# Mutating a minibinder against a DUF1508 domain-containing protein

The target was a DUF1508 domain-containing protein from Flavobacteriaceae.

Target sequence: MIEIITKNERNYQFFVKSHSGEVLFTSKIFDDKNEIQQNLKEFKYNTNERQIERKIMPNGKFQFQFQSTQGKILGTSNPYLSEAGMENGIKNFKEALQKA

Starting binder: SEEIRRAILAEAADFEEYALSKGLVRDDRFVRNFVMSIARFLYLAGVPRRERREYMDLLFRELFEFFKRVGALPTNLAVVRRYFQ

This is the structural model for those sequences.
């Protein structure tokens, strides 16, 4: 499930939640709601695995980032304790975007 | 602490969901890698050895119940548990 919120009048942020309602992913702040919708639509209809970047955080935890087709970082996942947890998060993230 | 306990059980839930979705419940390497990741997290978090053993016991109890529920006998889990005795 994707939730787009308006923080202040022209500040937008989206969240991706699991089917149980847990936040999987938090976007950066956008000043244009259309930019959110364009990036989500672009991934839904032209899924490119390179837009999902896997990282090991300095504390040893796992995280993924979502980037535009041009490499702009659009947001980050919550931290995971394991690669398996992160991969499950990525699976749920992709499913949520593809169903939107 | 209760915070670490909750984090381990939440991560186990993600592991269990992923294992089912990918048909990996009988993959010894996948199971071993997950257990080792939790042990590594506890070590890097500075958890004392006695407490690490207690957290790993909690994890093994959860995983054993999971594998029983899905009918994947705990042979691979028993092998992995030996490394933490």
């Amino acid at each position: 499930m994707i939730e787009i919120i308006t923080k202040n009048e022209r500040n937008y942020q989206f969240f991706v939640k699991s089917h149980s309602g847990e936040v999987l992913f938090t976007s950066k702040i956008f000043d244009d709601k259309n930019e959110i919708q364009q990036n989500l639509k672009e991934f839904k209809y032209n899924t490119n695995e390179r837009q999902i970047e896997r990282k090991i955080m300095p504390n040893g935890k796992f995280q993924f980032q979502f980037q535009s087709t041009q490499g702009k970082i659009l947001g980050t996942s919550n931290p995971y304790l394991s690669e398996a947890g992160m991969e499950n998060g990525i699976k749920n993230f992709k499913e949520a975007l593809q169903k939107a | 602490s209760e915070e670490i306990r909750r984090a381990i059980l939440a991560e186990a839930a993600d592991f269990e969901e992923y294992a089912l979705s990918k048909g990996l419940v009988r993959d010894d390497r996948f199971v071993r890698n997950f257990v080792m990741s939790i042990a590594r997290f506890l070590y890097l978090a500075g958890v004392p050895r006695r407490e690490r053993r207690e957290y790993m016991d909690l994890l093994f109890r959860e995983l054993f119940e999971f594998f029983k529920r899905v009918g994947a006998l705990p042979t691979n889990l028993a092998v992995v548990r030996r490394y933490f005795q």

Every structure and binding effect here was computed, so each is a plausible guess and not a measurement.

## Contacts around the target's Asn88 and Lys61

Round 1 mutated the binder with Tyr18→Phe/Phe30→Arg, which was predicted to weaken binding sharply. Tyr18 had rested against target Glu87 and Asn88, and Phe30 against target Ala84; the variant had no reliable placement. Losing the hydroxyl or putting a charge beside alanine's methyl group could have been responsible.

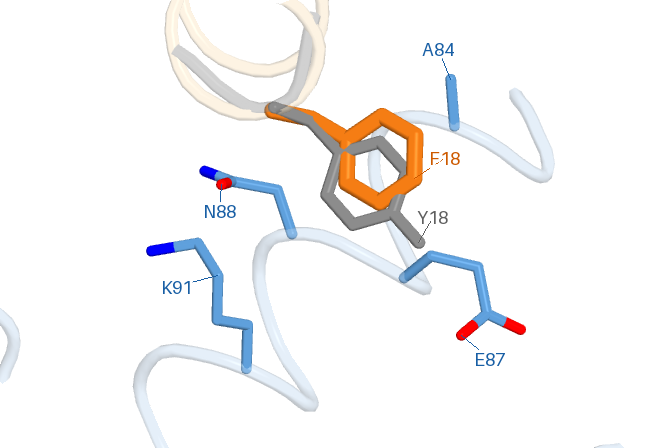
Tyr18→Phe overlaid on the earlier pose near target Glu87 and Asn88, with the old side chain gray, the new one orange and target residues blue. Only one of the repeated predictions is pictured each time, with dashes for its possible hydrogen bonds; the text goes by what most predictions agree on, which may be fewer bonds.

In round 2, Ala7→Glu/Leu77→Phe was predicted to strengthen binding and became the running best. Ala7, on helix 1, had only grazed target Leu81, whereas the longer, negative glutamate formed a salt bridge with target Lys61. Loop position 77 made no lasting target contact either way, so the bridge was the likelier cause, though it was not tested alone.

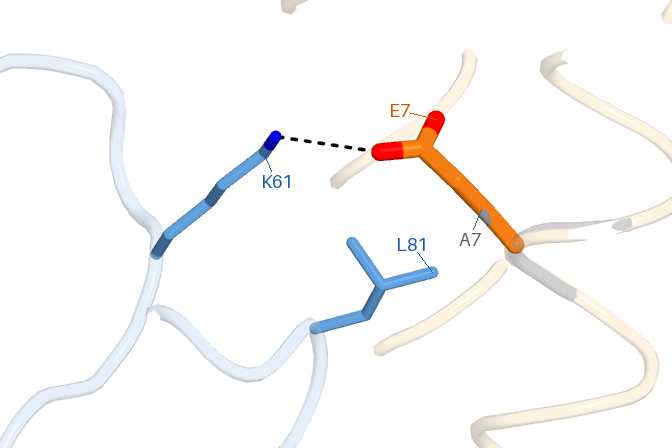
Ala7→Glu beside target Lys61 and Leu81.

Round 3, Glu17→Phe/Ser21→Ala, greatly weakened predicted binding. Glu17 had hydrogen-bonded to target Asn88 and Asn92 and paired with target Lys91, which Ser21 also touched. Nonpolar replacements cannot make such bonds, which may explain why the binding mode became uncertain.

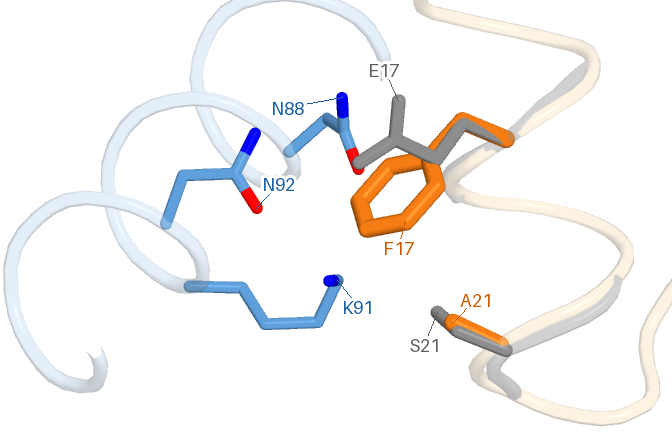
Glu17→Phe/Ser21→Ala overlaid on the earlier pose, with target Asn88, Lys91 and Asn92.

Ile8→Met/Tyr18→Met, in round 4, was also predicted to weaken binding severely, leaving no dependable complex. Ile8 had only brushed target Leu81, so the larger loss was plausibly Tyr18's flat ring against target Glu87 and Asn88.

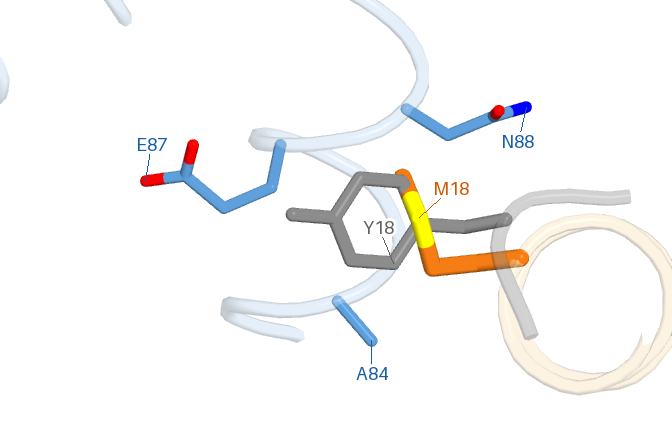
Tyr18→Met near target Ala84, Glu87 and Asn88.

Round 5 tried Glu7→Arg/Phe30→Leu, and modelled binding was far weaker. The binder could not be placed with confidence. Arginine presumably turned attraction to target Lys61 into repulsion, while leucine may have covered target Ala84 less well than the ring had.

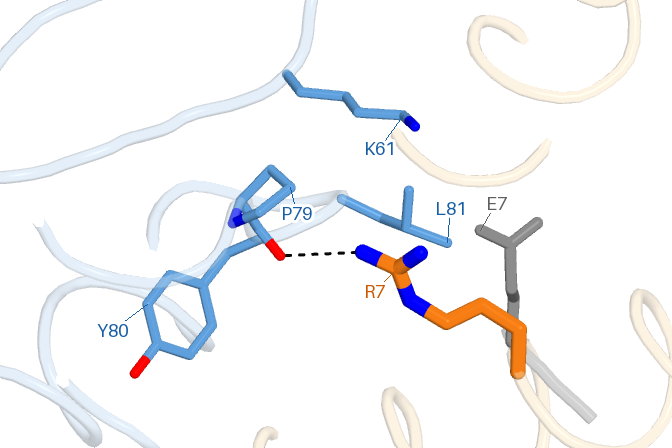
Glu7→Arg near target Lys61, Tyr80 and Leu81.

In round 6, Glu7→Ile/Ser21→Asp was predicted to weaken binding greatly. Isoleucine could not keep the salt bridge to target Lys61. Aspartate might have been expected to suit target Lys91, but no trustworthy structure emerged to show what it did.

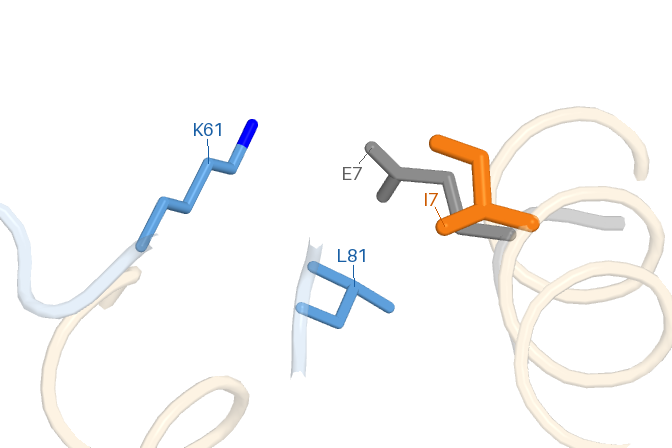
Glu7→Ile beside target Lys61 and Leu81.

## The target's Leu81–Ser82 loop

Round 7's Phe30→Leu/Ser37→Trp caused a large drop in predicted binding and left the docking unresolved. On helix 2, Phe30 had met target Ala84, and little Ser37 had sat against target Ser82. Tryptophan probably lacked room there, although the leucine may also have hurt.

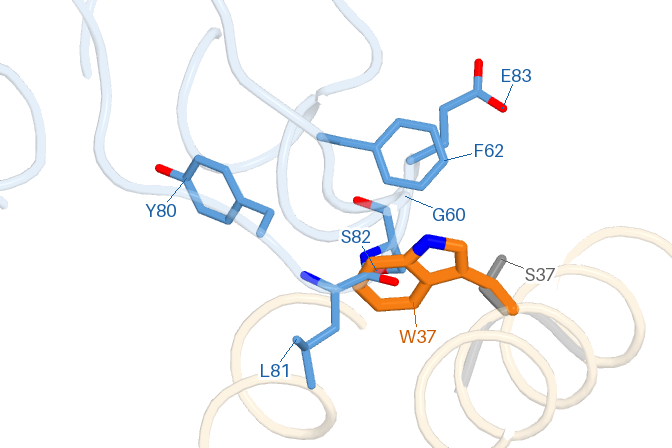
Ser37→Trp overlaid on the earlier pose, near target Leu81, Ser82 and Glu83.

Phe34→Met/Ile38→Val, in round 8, was predicted to weaken binding substantially. Met34 still touched target Ser82, but the shorter Val38 hardly reached target Leu81. Binder Glu11 lost its packing against target Tyr80 and gained a hydrogen bond to the target's Gly85 backbone, while binder Leu44 met target Asn59. These gains apparently could not offset thinner hydrophobic packing on the loop.

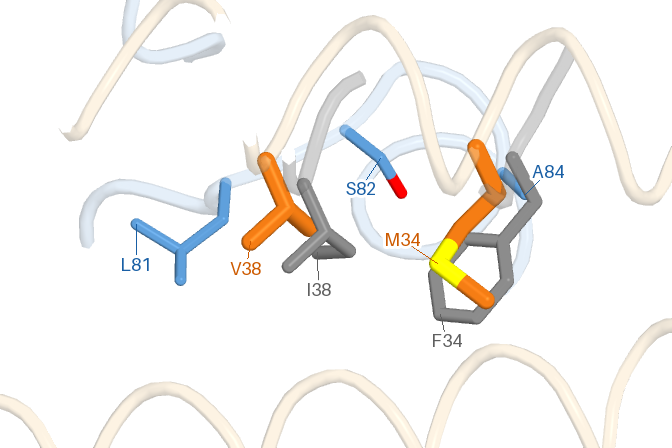
Phe34→Met/Ile38→Val with target Leu81, Ser82 and Ala84.

Round 9 introduced Ile8→Phe/Glu11→Tyr, and computed binding weakened drastically, with no convincing pose. Ile8 had been peripheral, but Glu11 had lain along target Tyr80, Leu81 and Ser82, hydrogen-bonding to the backbone of the latter two and to the serine's side chain. A bulky phenol was unlikely to reproduce that carboxylate network.

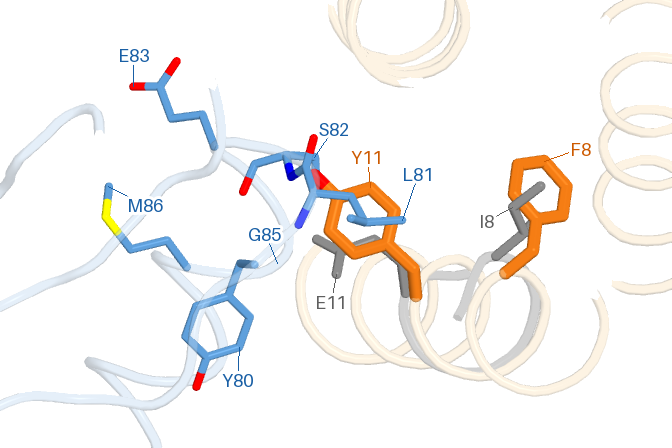
Ile8→Phe/Glu11→Tyr overlaid on the earlier pose, near target Tyr80, Leu81 and Ser82.

In round 10, Glu11→Asp/Phe84→Arg was predicted to strengthen binding, and both mutations joined the running best. Asp11 kept the loop hydrogen bonds while its packing narrowed to target Leu81. Binder Asp14 now packed against target Gly85 and Asn88, and binder Phe15 against target Ala84, suggesting that the shorter acid let helix 1 settle closer. Binder position 84, on helix 4, had no persistent target contact before or after, but a contribution could not be excluded.

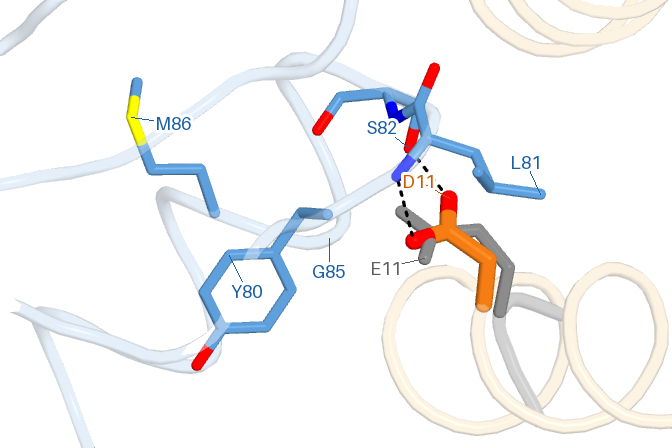
Glu11→Asp with target Tyr80, Leu81, Ser82 and Gly85.

## Beside the target's Lys61 and Lys91

Round 11, Ser21→Thr/Phe41→Val, left predicted binding essentially unchanged and was not kept. Thr21 still touched target Lys91, Val41 preserved the ring's contacts with target Lys61 and Leu81, and binder Ser37 gained a hydrogen bond to that leucine's backbone. An aromatic side chain at 41 seemed dispensable.

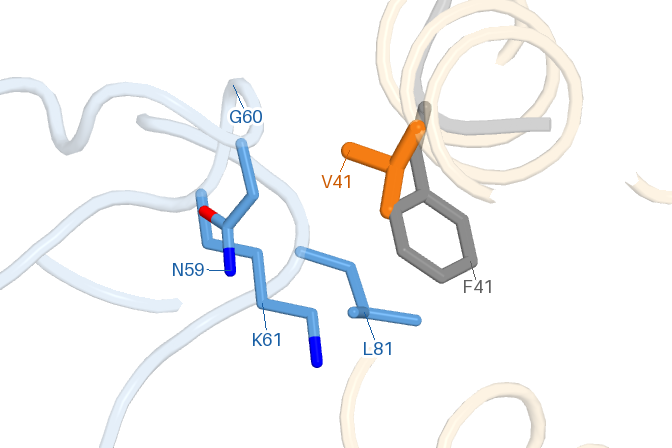
Phe41→Val near target Asn59, Lys61 and Leu81.

Glu7→Leu/Phe15→Leu, in round 12, was predicted to weaken binding sharply, and the binder's position became unclear. The pair removed both the charge facing target Lys61 and the ring against target Ala84, and either loss could have mattered.

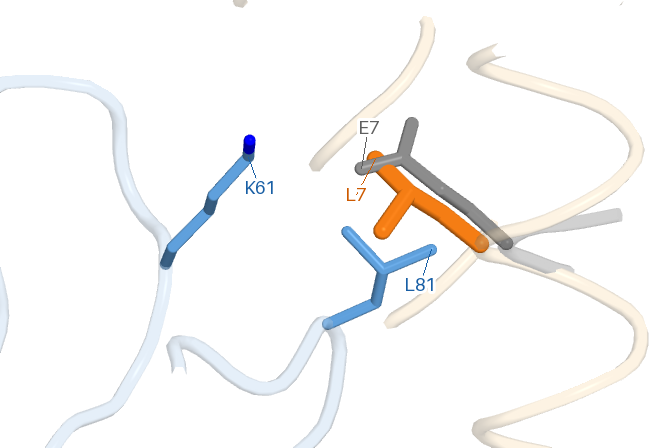
Glu7→Leu beside target Lys61 and Leu81.

With Glu7→Ala/Ser21→Glu in round 13, modelled binding weakened. Ala7 gave up the bridge to target Lys61 and again only skimmed target Leu81. Glu21 stayed against target Lys91 but came close to target Glu95, so repulsion may have compounded the lost attraction.

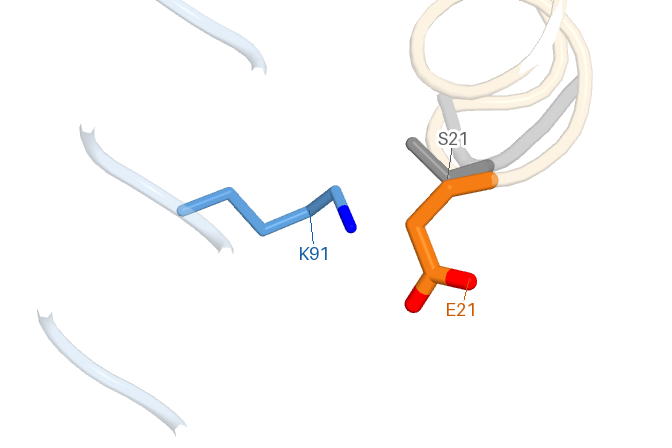
Ser21→Glu beside target Lys91.

## Along the target from Leu81 to Asn88

Round 14's Asp11→Met/Ser37→Phe was predicted to weaken binding severely and gave no credible complex. Methionine lacked the carboxylate that had bonded to target Leu81 and Ser82, and phenylalanine probably crowded the same loop where serine had fitted.

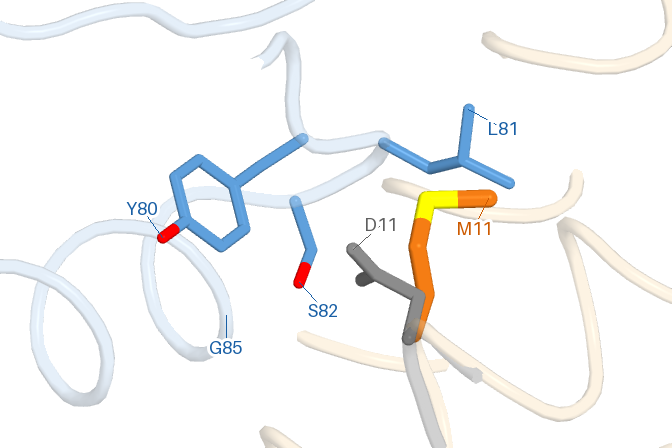
Asp11→Met overlaid on the earlier pose, near target Tyr80, Leu81 and Ser82.

In round 15, Asp14→Trp/Arg40→Met made predicted binding much weaker, with no reliable docking. Asp14 had nestled against target Gly85 and hydrogen-bonded to target Asn88, a snug polar site that likely suited tryptophan poorly. Arg40 had scarcely reached target Gly60, making it the lesser suspect.

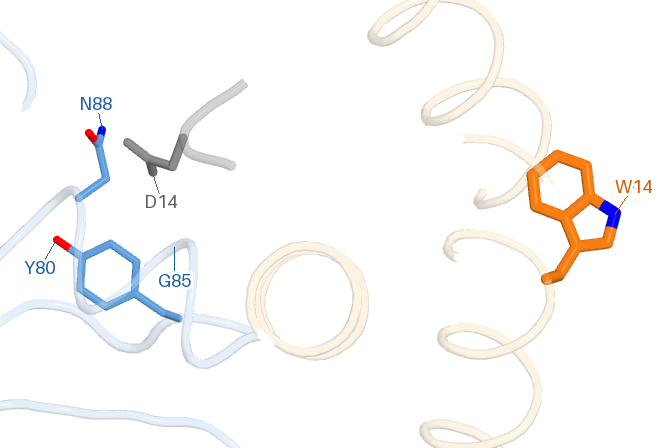
Asp14→Trp overlaid on the earlier pose, with target Tyr80, Gly85 and Asn88.

Round 16 combined Phe34→Leu/Ser37→Phe and was predicted to weaken binding greatly. Both original residues had leaned on target Ser82. Moving the bulk from 34 to 37 may have spoiled that fit, though the resulting arrangement was too uncertain to tell.

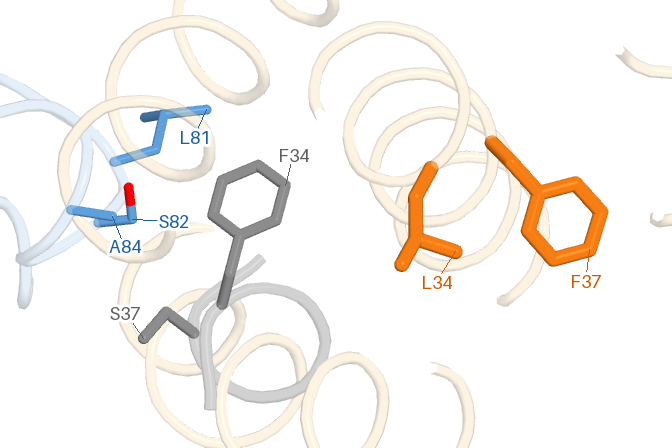
Phe34→Leu/Ser37→Phe overlaid on the earlier pose, with target Leu81, Ser82 and Ala84.

After Glu7→Gln/Ser37→His in round 17, computed binding fell steeply and no clear pose remained. Glutamine kept glutamate's size without its charge for target Lys61, and histidine put another ring at the position facing target Ser82. Polarity alone seemed insufficient for at least one of these sites.

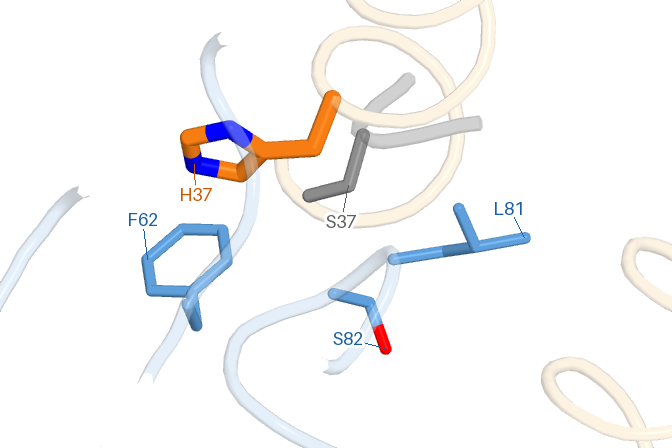
Ser37→His near target Phe62, Leu81 and Ser82.

Ile8→Ser/Tyr18→His, in round 18, was predicted to weaken binding drastically, leaving the complex ill-defined. The smaller histidine may have covered target Glu87 and Asn88 poorly. Ile8 had made little contact with target Leu81, but serine there could have destabilized helix 1.

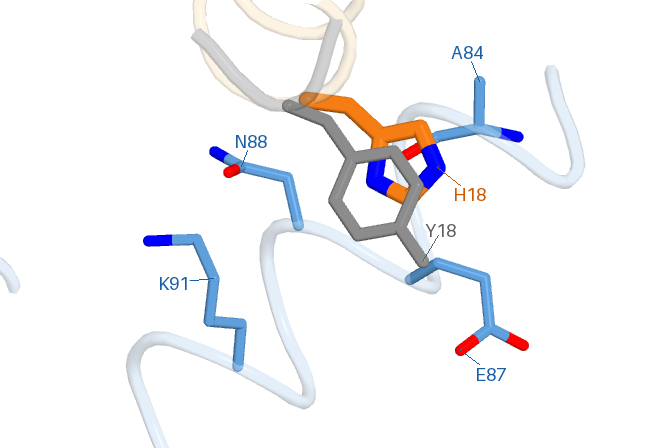
Tyr18→His overlaid on the earlier pose, near target Glu87, Asn88 and Lys91.

Round 19, Phe15→Tyr/Phe41→Val, was predicted to leave binding about the same, so the running best stood. Tyr15 retained contact with target Ala84, as did Val41 with target Lys61 and Leu81. Binder Ser37 again gained a hydrogen bond to that leucine's backbone, while binder Glu17 lost its bond to target Asn88, perhaps an even trade.

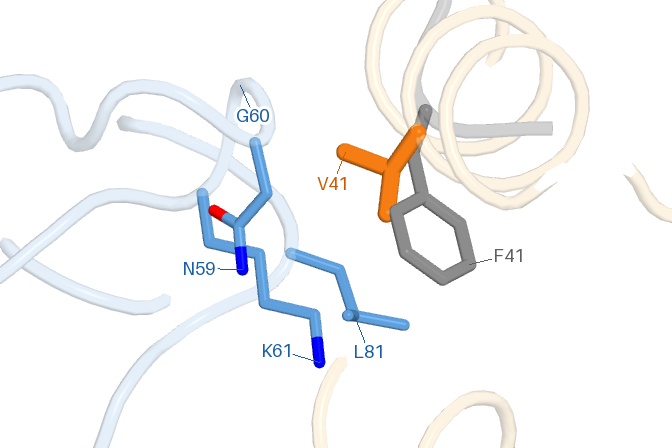
Phe41→Val with target Gly60, Lys61 and Leu81.

## The whole interface

The overall best came from round 10. It carried Ala7→Glu/Glu11→Asp/Leu77→Phe/Phe84→Arg, had a confidently modelled interface and was predicted to bind far more strongly than the start.

Final binder: SEEIRREILADAADFEEYALSKGLVRDDRFVRNFVMSIARFLYLAGVPRRERREYMDLLFRELFEFFKRVGALPTNFAVVRRYRQ

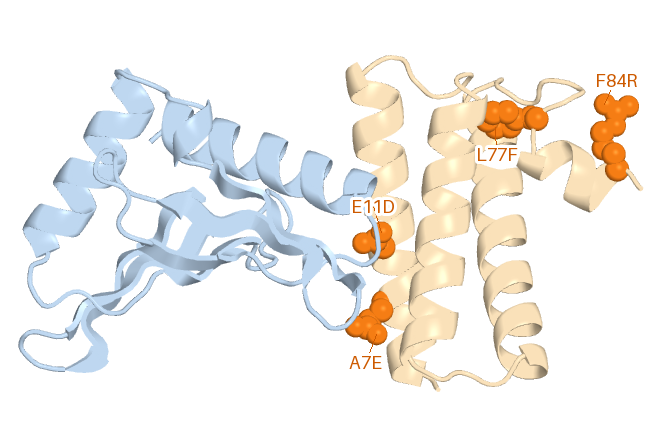
The final complex, with the target pale blue, the binder pale orange and side chains that differ from the start as orange spheres.

On binder helix 1, the predictions favored a row of acids: Glu7 for target Lys61, Asp11 for the target's Leu81–Ser82 loop, Asp14 for target Asn88, and Glu17 for target Asn88 and Asn92. Alongside these, they favored an aromatic ring at 15 over target Ala84, Tyr18 against target Glu87 and Asn88, and a small neutral hydroxyl at 21 by target Lys91.

On helix 2, they favored hydrophobic cover from Phe30, Phe34 and Ile38 over target Ala84, Ser82 and Leu81, respectively, with a small serine at 37. Position 41 accepted phenylalanine or valine.

Because mutations came in pairs, each preference is an inference. The predictions argued against losing the negative charge at 7, replacing the acids at 11, 14 or 17 with large hydrophobic groups, adding an acid at 21, putting a ring at 37, or trimming the side chains at 18, 30, 34 and 38.